# Fitting a minibinder to a Streptomyces immunity protein 63 domain

The site on this Streptomyces immunity protein 63 domain-containing protein posed a problem of mixed chemistry. Built largely from loops, it set aromatic rings among acids, arginines and exposed backbone. A partner had to cover nonpolar surface while compensating the polar groups it shielded from water.

All binding changes reported here were computed from predicted structures, with nothing measured.

Target sequence: MTDRPKRAMTMREIREGLGHTVPADGIPEPTVQPTGYVVSCLPEGHDDRWTFTIQVKYAGDGLFAVRHGIRDYGTDGTWDYEPSWPEHGIDESVEWLNAHRFDHDTALRLAKQLAPTLTYRGRSVADVLAEETTRG

Starting 93-residue minibinder: KIRVYLIDKDGNEIEVEDDDIEVEDGDRVRVDPENPDTGNPIEVLIEKKDDRARVRVANQNPEPVKVKIDLEINGEPLELEVEVEDHFLDIIV

Folding the sequences together gives this model.
């Protein structure tokens, strides 16, 4: 078995490439777990691309974080840091995680909505895409 | 007290702040240096509590970045040098 791509292949695409796999002896079909996506409005190789990227990261239990830098996006529409120490309260940590984790399709949808809204040092994604440098 | 350095492609240590960074127990300190080789952002978040520290680094570059962190835990100096190969590093020491 060769290494799988990190993400982006559907199960249908995998099956077409490998032929149909039937678990004859009670061995289930393999599953595919995407682990991360890099979401940006800037093309690969663009000098500023790294600054304007949303990451979607698998966070366990079928859920994903929507991340920019060190901050996670929340269901309340704000960005926050993951709590450092679970001893602040197990229930509090669970509540925080529940508010900052999304299923796969939702996380991707949010990342696509958020990526065009990013700014850095007063420059928006639109400013960068306009092909003009800031005025001197 | 904490000192954070970036290590450039030539091996030079570049101190992120001019002075030691003060962090109180249970509080967070964030520094947002630029990668010395590319100028793109690197975010470093450090939180110290009791006898532990948590260090998170977000590297918004495709290439790895090396970070050196000098800190003090329970009065004892600790030096960490890590390479952030993926976008994100999160460690507890």
């Amino acid at each position: 078995m060769t290494d799988r791509p990190k993400r982006a292949m559907t199960m249908r695409e995998i099956r077409e490439g490998l032929g149909h796999t039937v678990p004859a002896d009670g061995i289930p079909e393999p599953t595919v777990q995407p682990t991360g996506y890099v979401v940006s409005c800037l093309p690969e190789g663009h000098d500023d691309r790294w600054t304007f990227t949303i990451q979607v990261k698998y966070a366990g239990d079928g859920l994903f974080a929507v991340r920019h830098g060190i901050r996670d996006y929340g269901t309340d529409g704000t960005w926050d840091y993951e709590p450092s120490w679970p001893e602040h309260g197990i229930d509090e940590s669970v509540e925080w995680l529940n508010a900052h984790r999304f299923d796969h399709d939702t996380a991707l949808r949010l990342a696509k909505q958020l990526a065009p809204t990013l700014t850095y040092r007063g420059r928006s994604v639109a400013d960068v895409l306009a092909e003009e440098t800031t005025r001197g | 007290k904490i000192r954070v350095y970036l290590i450039d492609k030539d091996g030079n240590e570049i101190e992120v702040e001019d002075d030691d960074i003060e962090v109180e127990d249970g509080d967070r300190v964030r520094v947002d240096p630029e990668n010395p080789d590319t100028g793109n952002p690197i975010e470093v978040l450090i939180e110290k509590k009791d006898d532990r520290a948590r260090v998170r680094v977000a590297n918004q570059n495709p290439e790895p970045v090396k970070v050196k962190i000098d800190l003090e835990i329970n009065g004892e100096p600790l030096e960490l040098e890590v390479e952030v190969e993926d976008h994100f590093l999160d460690i507890i020491v």

Each design introduced mutations into the running best, initially this starting binder.

## 1. P41M + E47W

This design was predicted to bind much more weakly than the start. Binder Pro41 had rested against target Thr51 and Tyr120, while binder Glu47 had hydrogen-bonded to target Ser84 and Trp85. Bulkier residues may have fitted poorly, but no reliable pose emerged to show it.

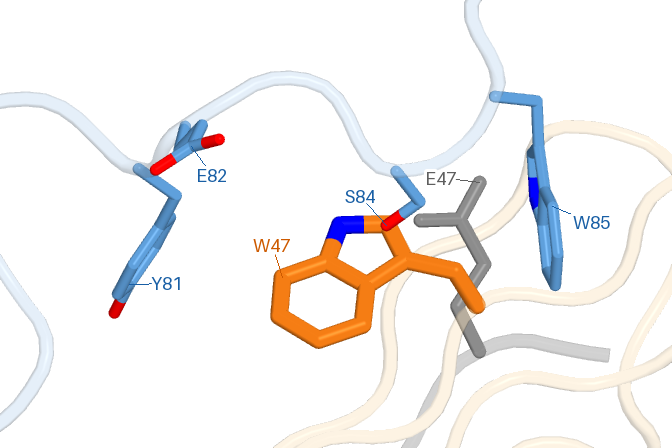
E47W laid onto the earlier pose near target Ser84 and Trp85, with the old side chain gray, the new one orange and target residues blue. Only one of the repeated predictions is pictured each time, with dashes for its possible hydrogen bonds; the text counts only contacts that most of the models share.

## 2. R30E + N40K + P62Q + F88Y

Predicted to bind more tightly, this design became the running best. On binder strand 3, Arg30 had faced the like charge of target Arg71. Glu30 formed a salt bridge there instead, kept the hydrogen bond to target Tyr81 and packed against that ring and target Ile70.

In the binder's loops, Lys40 paired with target Asp48, and Gln62 replaced proline's packing against target Trp50 with a hydrogen bond. Binder Tyr88 reached target Arg67 as well as Ile70. Better charge matching plausibly helped, although no mutation was tested alone.

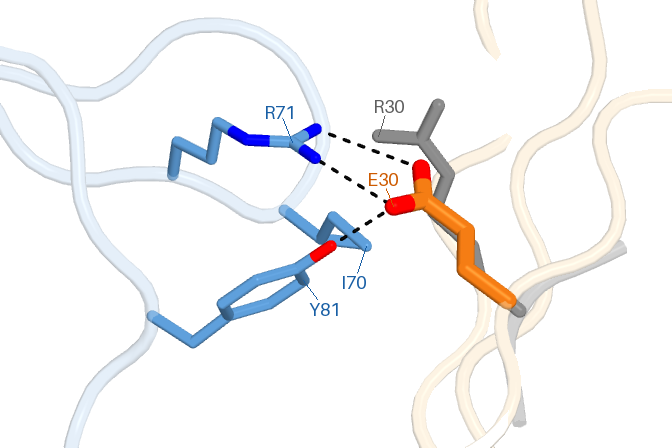
R30E beside target Ile70, Arg71 and Tyr81.

## 3. L45F + E47G + R54H + Q62E

The model predicted much weaker binding and could not place the binder reliably. Binder Leu45 had covered target Ile70 and Tyr81, and binder Glu47 and Arg54 had held the target loop around Ser84. Glycine and histidine probably lacked the reach for those bonds, though all four mutations remained suspects.

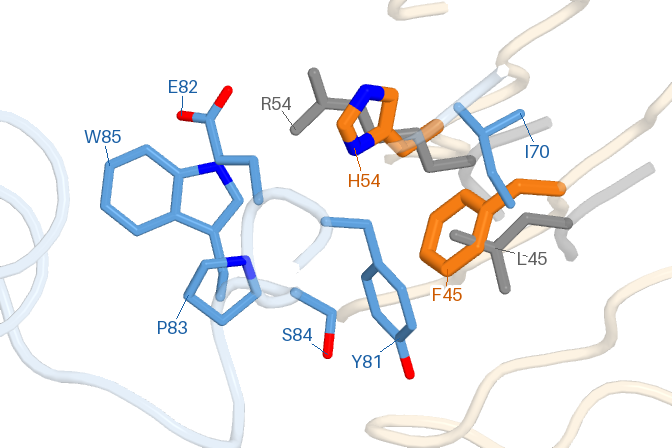
R54H and L45F near target Ile70, Tyr81, Ser84 and Trp85.

## 4. E30R + K40N + E43W + Q60E

These mutations were predicted to weaken binding greatly, leaving the pose uncertain. The two reversions removed the partners of target Arg71 and Asp48. Tryptophan replaced a carboxylate bonded to the backbone of target Ile70, and Q60E introduced charge where glutamine had touched target Trp50 and Thr51.

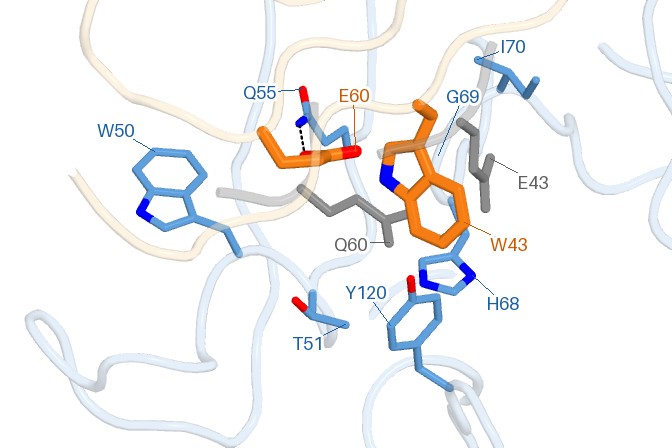
Q60E and E43W near target Trp50, Thr51 and Ile70.

## 5. Q60F + D70E

This pair was predicted to bind more tightly and was carried forward as the running best. In a binder loop, Gln60 had touched target Trp50 and Thr51. Phe60 kept those contacts and extended to target His68, Gly69 and Tyr120, suggesting that a flat ring suited this aromatic patch. Binder Glu43 also gained a hydrogen bond to target Tyr120, and binder Arg54 a salt bridge to target Glu82.

Binder position 70 made no lasting contact before or after, so Q60F was the likelier cause, though it was not isolated.

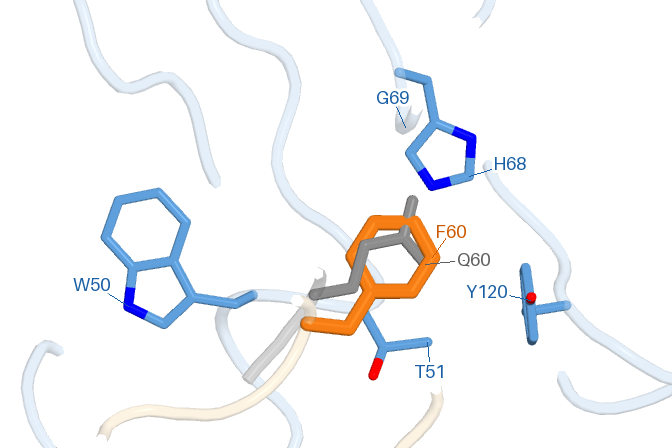
Q60F among target Trp50, Thr51, His68, Gly69 and Tyr120.

## 6. E30V + E43M + K49H + F60I

Much weaker binding was predicted, with no dependable structure of the complex. Valine could not reproduce the salt bridge to target Arg71, and methionine was ill suited to the hydrogen bonds with target Ile70 and Tyr120. The binder also gave up its Phe60 ring and a lysine lying against target Trp85.

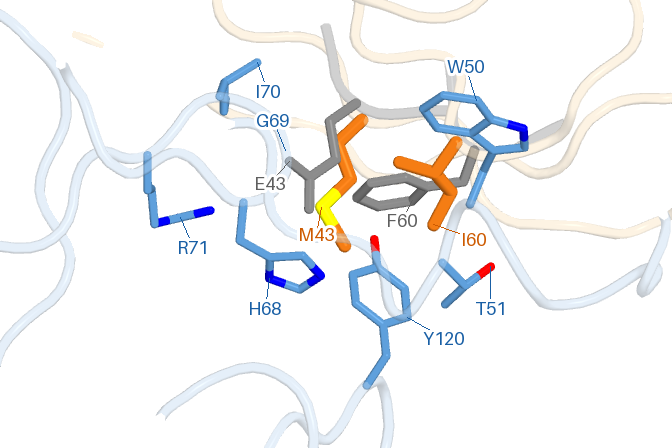
F60I and E43M laid onto the earlier pose near target Trp50, Ile70 and Tyr120.

## 7. D32S + L45E + R56M + Y88N

This design was predicted to bind far more weakly. Binder Ser32, Glu45 and Asn88 all made new hydrogen bonds, but Met56 lost arginine's bonds to target Glu82 and Ser84, and Asn88 lost tyrosine's packing against target Arg67 and Ile70. L45E also put charge against that nonpolar isoleucine. The added bonds apparently could not repay these costs.

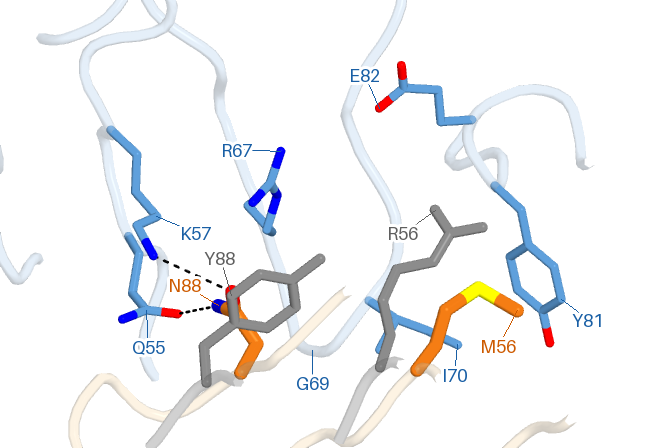
Y88N and R56M near target Gln55, Arg67, Ile70 and Glu82.

## 8. E30R + A58Q + F60Q + Q62P

Predicted binding was much weaker, and no trustworthy pose was found. E30R restored a charge likely to repel target Arg71, while F60Q removed the ring from the aromatic patch. Binder Ala58 had sat against target Gly69, where glutamine may have lacked room.

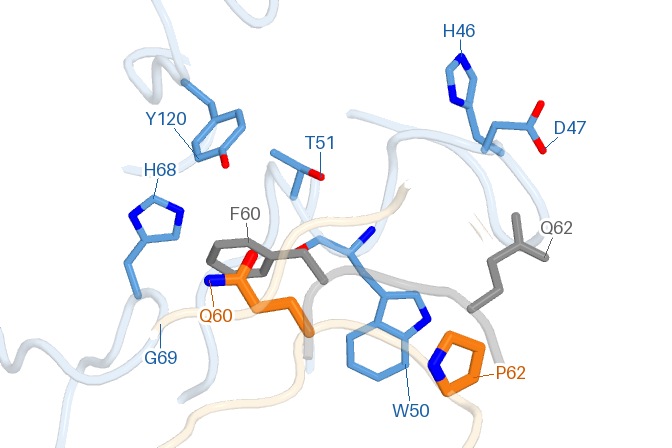
F60Q and Q62P near target His46, Trp50 and Tyr120.

## 9. P41V + F60W + Q62S + H87Y

With these loop mutations, the design was predicted to bind far more weakly. Binder Pro41, Phe60 and His87 had together covered target Tyr120 and Trp50. Tryptophan may have been too large for the phenylalanine's space, but with four mutations and an unresolved pose, that remained a guess.

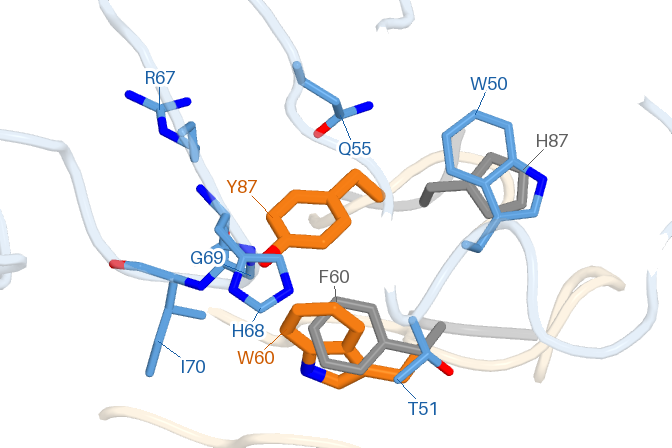
F60W and H87Y laid onto the earlier pose near target Trp50, Gln55 and His68.

## 10. E34D + A58N + F60L + Q62I

The prediction was for much weaker binding, without a settled pose. E34D shortened the acid paired with target Arg121, A58N added bulk by target Gly69, and F60L removed an aromatic face. Binder Ile62 could not supply glutamine's side-chain bonds to the backbone of target Gly45 and His46.

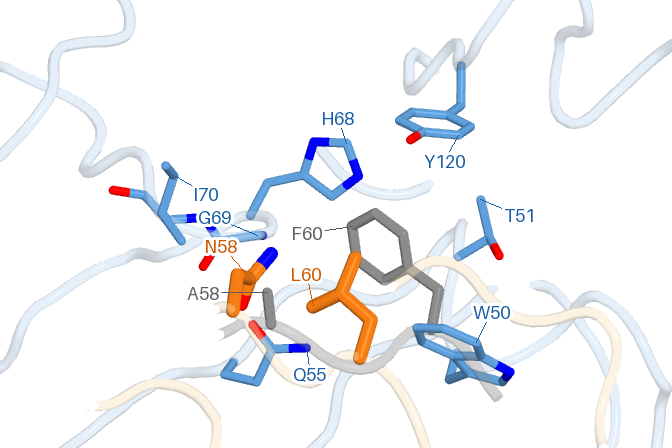
F60L and A58N near target Trp50, Gly69 and Tyr120.

## 11. P41K + E47D

This pair was predicted to bind more weakly. Binder Asp47 retained the hydrogen bond to target Ser84, but Lys41 lost proline's contact with target Tyr120 and only grazed the surface. The salt bridges from binder Glu34 and Lys40 also disappeared, suggesting that the rigid proline had helped organize their loop.

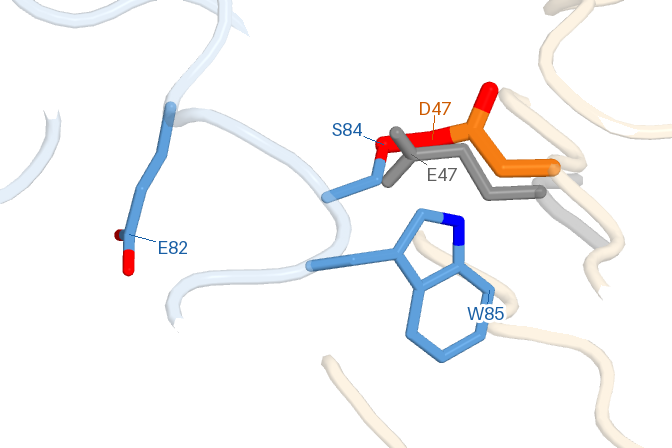
E47D beside target Glu82, Ser84 and Trp85.

## 12. L45I + R54K

Weaker binding was predicted for these conservative mutations. Binder Ile45 still touched target Ile70 and Tyr81. Binder Lys54 kept its charge but lost arginine's salt bridge to target Glu82 and hydrogen bond to target Ser84. Arginine's reach and broad bonding group may have mattered, although isoleucine's branching could also have contributed.

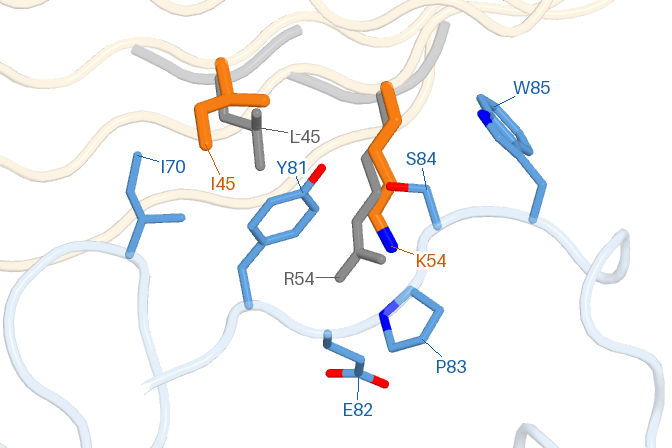
R54K and L45I near target Ile70, Tyr81, Glu82 and Ser84.

## 13. E47I + D86L

This design was predicted to bind much more weakly. Binder Ile47 lay against target Ser84 and Trp85, but the serine's side chain lost its hydrogen bonds to binder positions 47, 54 and 56. Binder position 86 had little contact before or after, so disruption of that polar network seemed the likelier explanation.

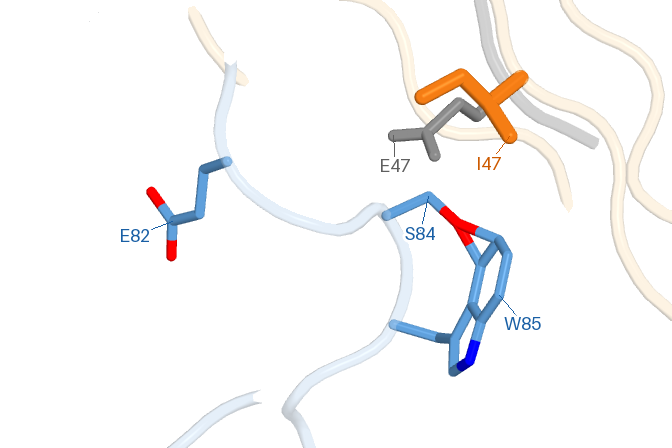
E47I beside target Glu82, Ser84 and Trp85.

## 14. K40N + Q62P

These reversions were predicted to leave binding about the same, and the running best stood. Binder Asn40 traded the salt bridge with target Asp48 for a bond to the backbone of target Asp47. Binder Pro62 traded backbone hydrogen bonds for packing against target Trp50. This hinted that design 2 had owed more to R30E or F88Y, although the background had since changed.

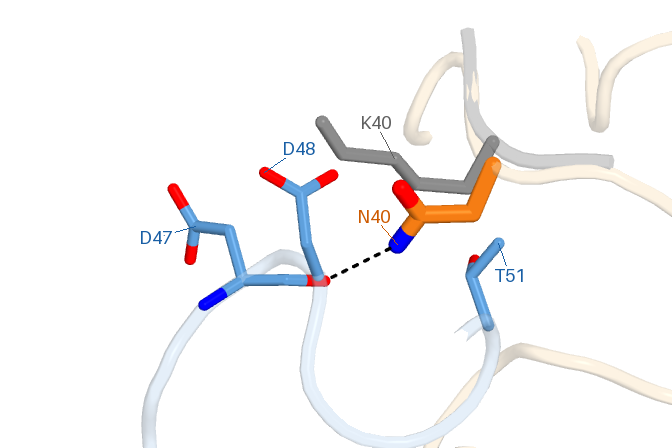
K40N beside target Asp47, Asp48 and Thr51.

## 15. K40R + E43S + E47Q + I92Y

Binding was predicted to be far weaker. Binder Arg40 preserved the salt bridge to target Asp48, and binder Tyr92 newly reached target Trp85. However, the short Ser43 lost glutamate's bonds to target Ile70 and Tyr120, and binder Gln47, Arg54 and Arg56 no longer hydrogen-bonded to target Ser84. These losses probably outweighed the added contacts.

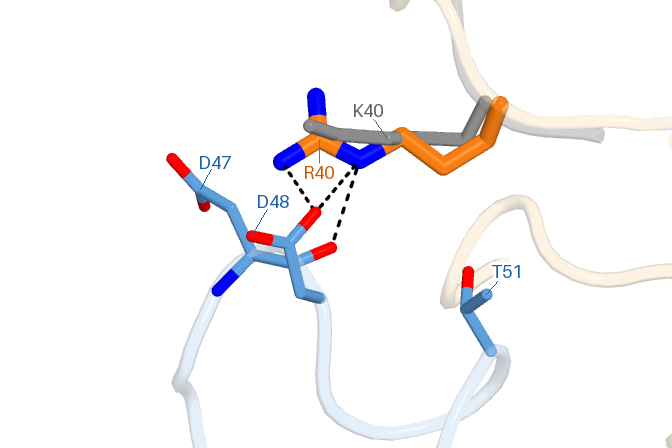
K40R beside target Asp47, Asp48 and Thr51.

## 16. F60E + E72D

The pair was predicted to bind more weakly. Binder Glu60 still touched target Trp50 and Thr51 but no longer reached His68, Gly69 or Tyr120. Binder position 72 stayed off the interface, which pointed toward the exchange of a ring for an acid as the cause.

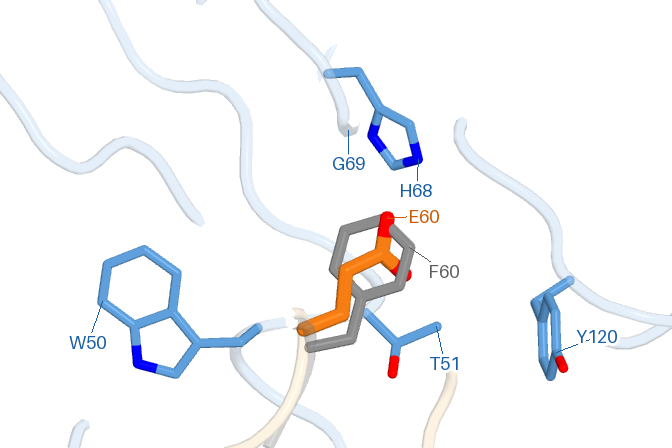
F60E among target Trp50, Thr51, His68, Gly69 and Tyr120.

## The overall best

Design 5 finished as the best, carrying R30E + N40K + Q60F + P62Q + D70E + F88Y. It was predicted to bind much more tightly than the start, through a confidently modelled interface.

Final sequence: KIRVYLIDKDGNEIEVEDDDIEVEDGDRVEVDPENPDTGKPIEVLIEKKDDRARVRVANFNQEPVKVKIELEINGEPLELEVEVEDHYLDIIV

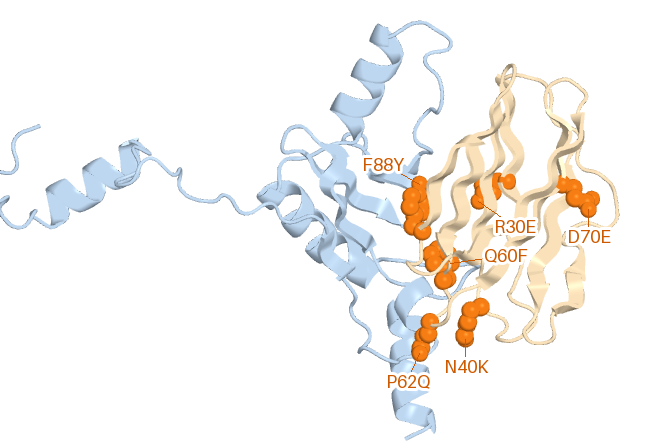
The final complex, with the target pale blue, the binder pale orange and side chains that differ from the start as orange spheres.

## What this target wanted

The predictions favored an acid at binder position 30, facing target Arg71, and phenylalanine at 60, spanning the patch around target Trp50 and Tyr120. Around target Ile70, they favored binder Leu45 and Tyr88 for packing and Glu43 for hydrogen bonding. Target Ser84 was best served by the polar network of binder Glu47, Arg54 and Arg56. A rigid Pro41 and a small Ala58 also appeared worth keeping in the binder, whereas positions 40 and 62 tolerated joint reversion.

The predictions disfavored designs that put positive charge opposite target Arg71, replaced the binder's Phe60, or swapped its bonding glutamates and arginines for shorter or nonpolar residues. Because mutations always came in groups, each of these preferences remained an inference.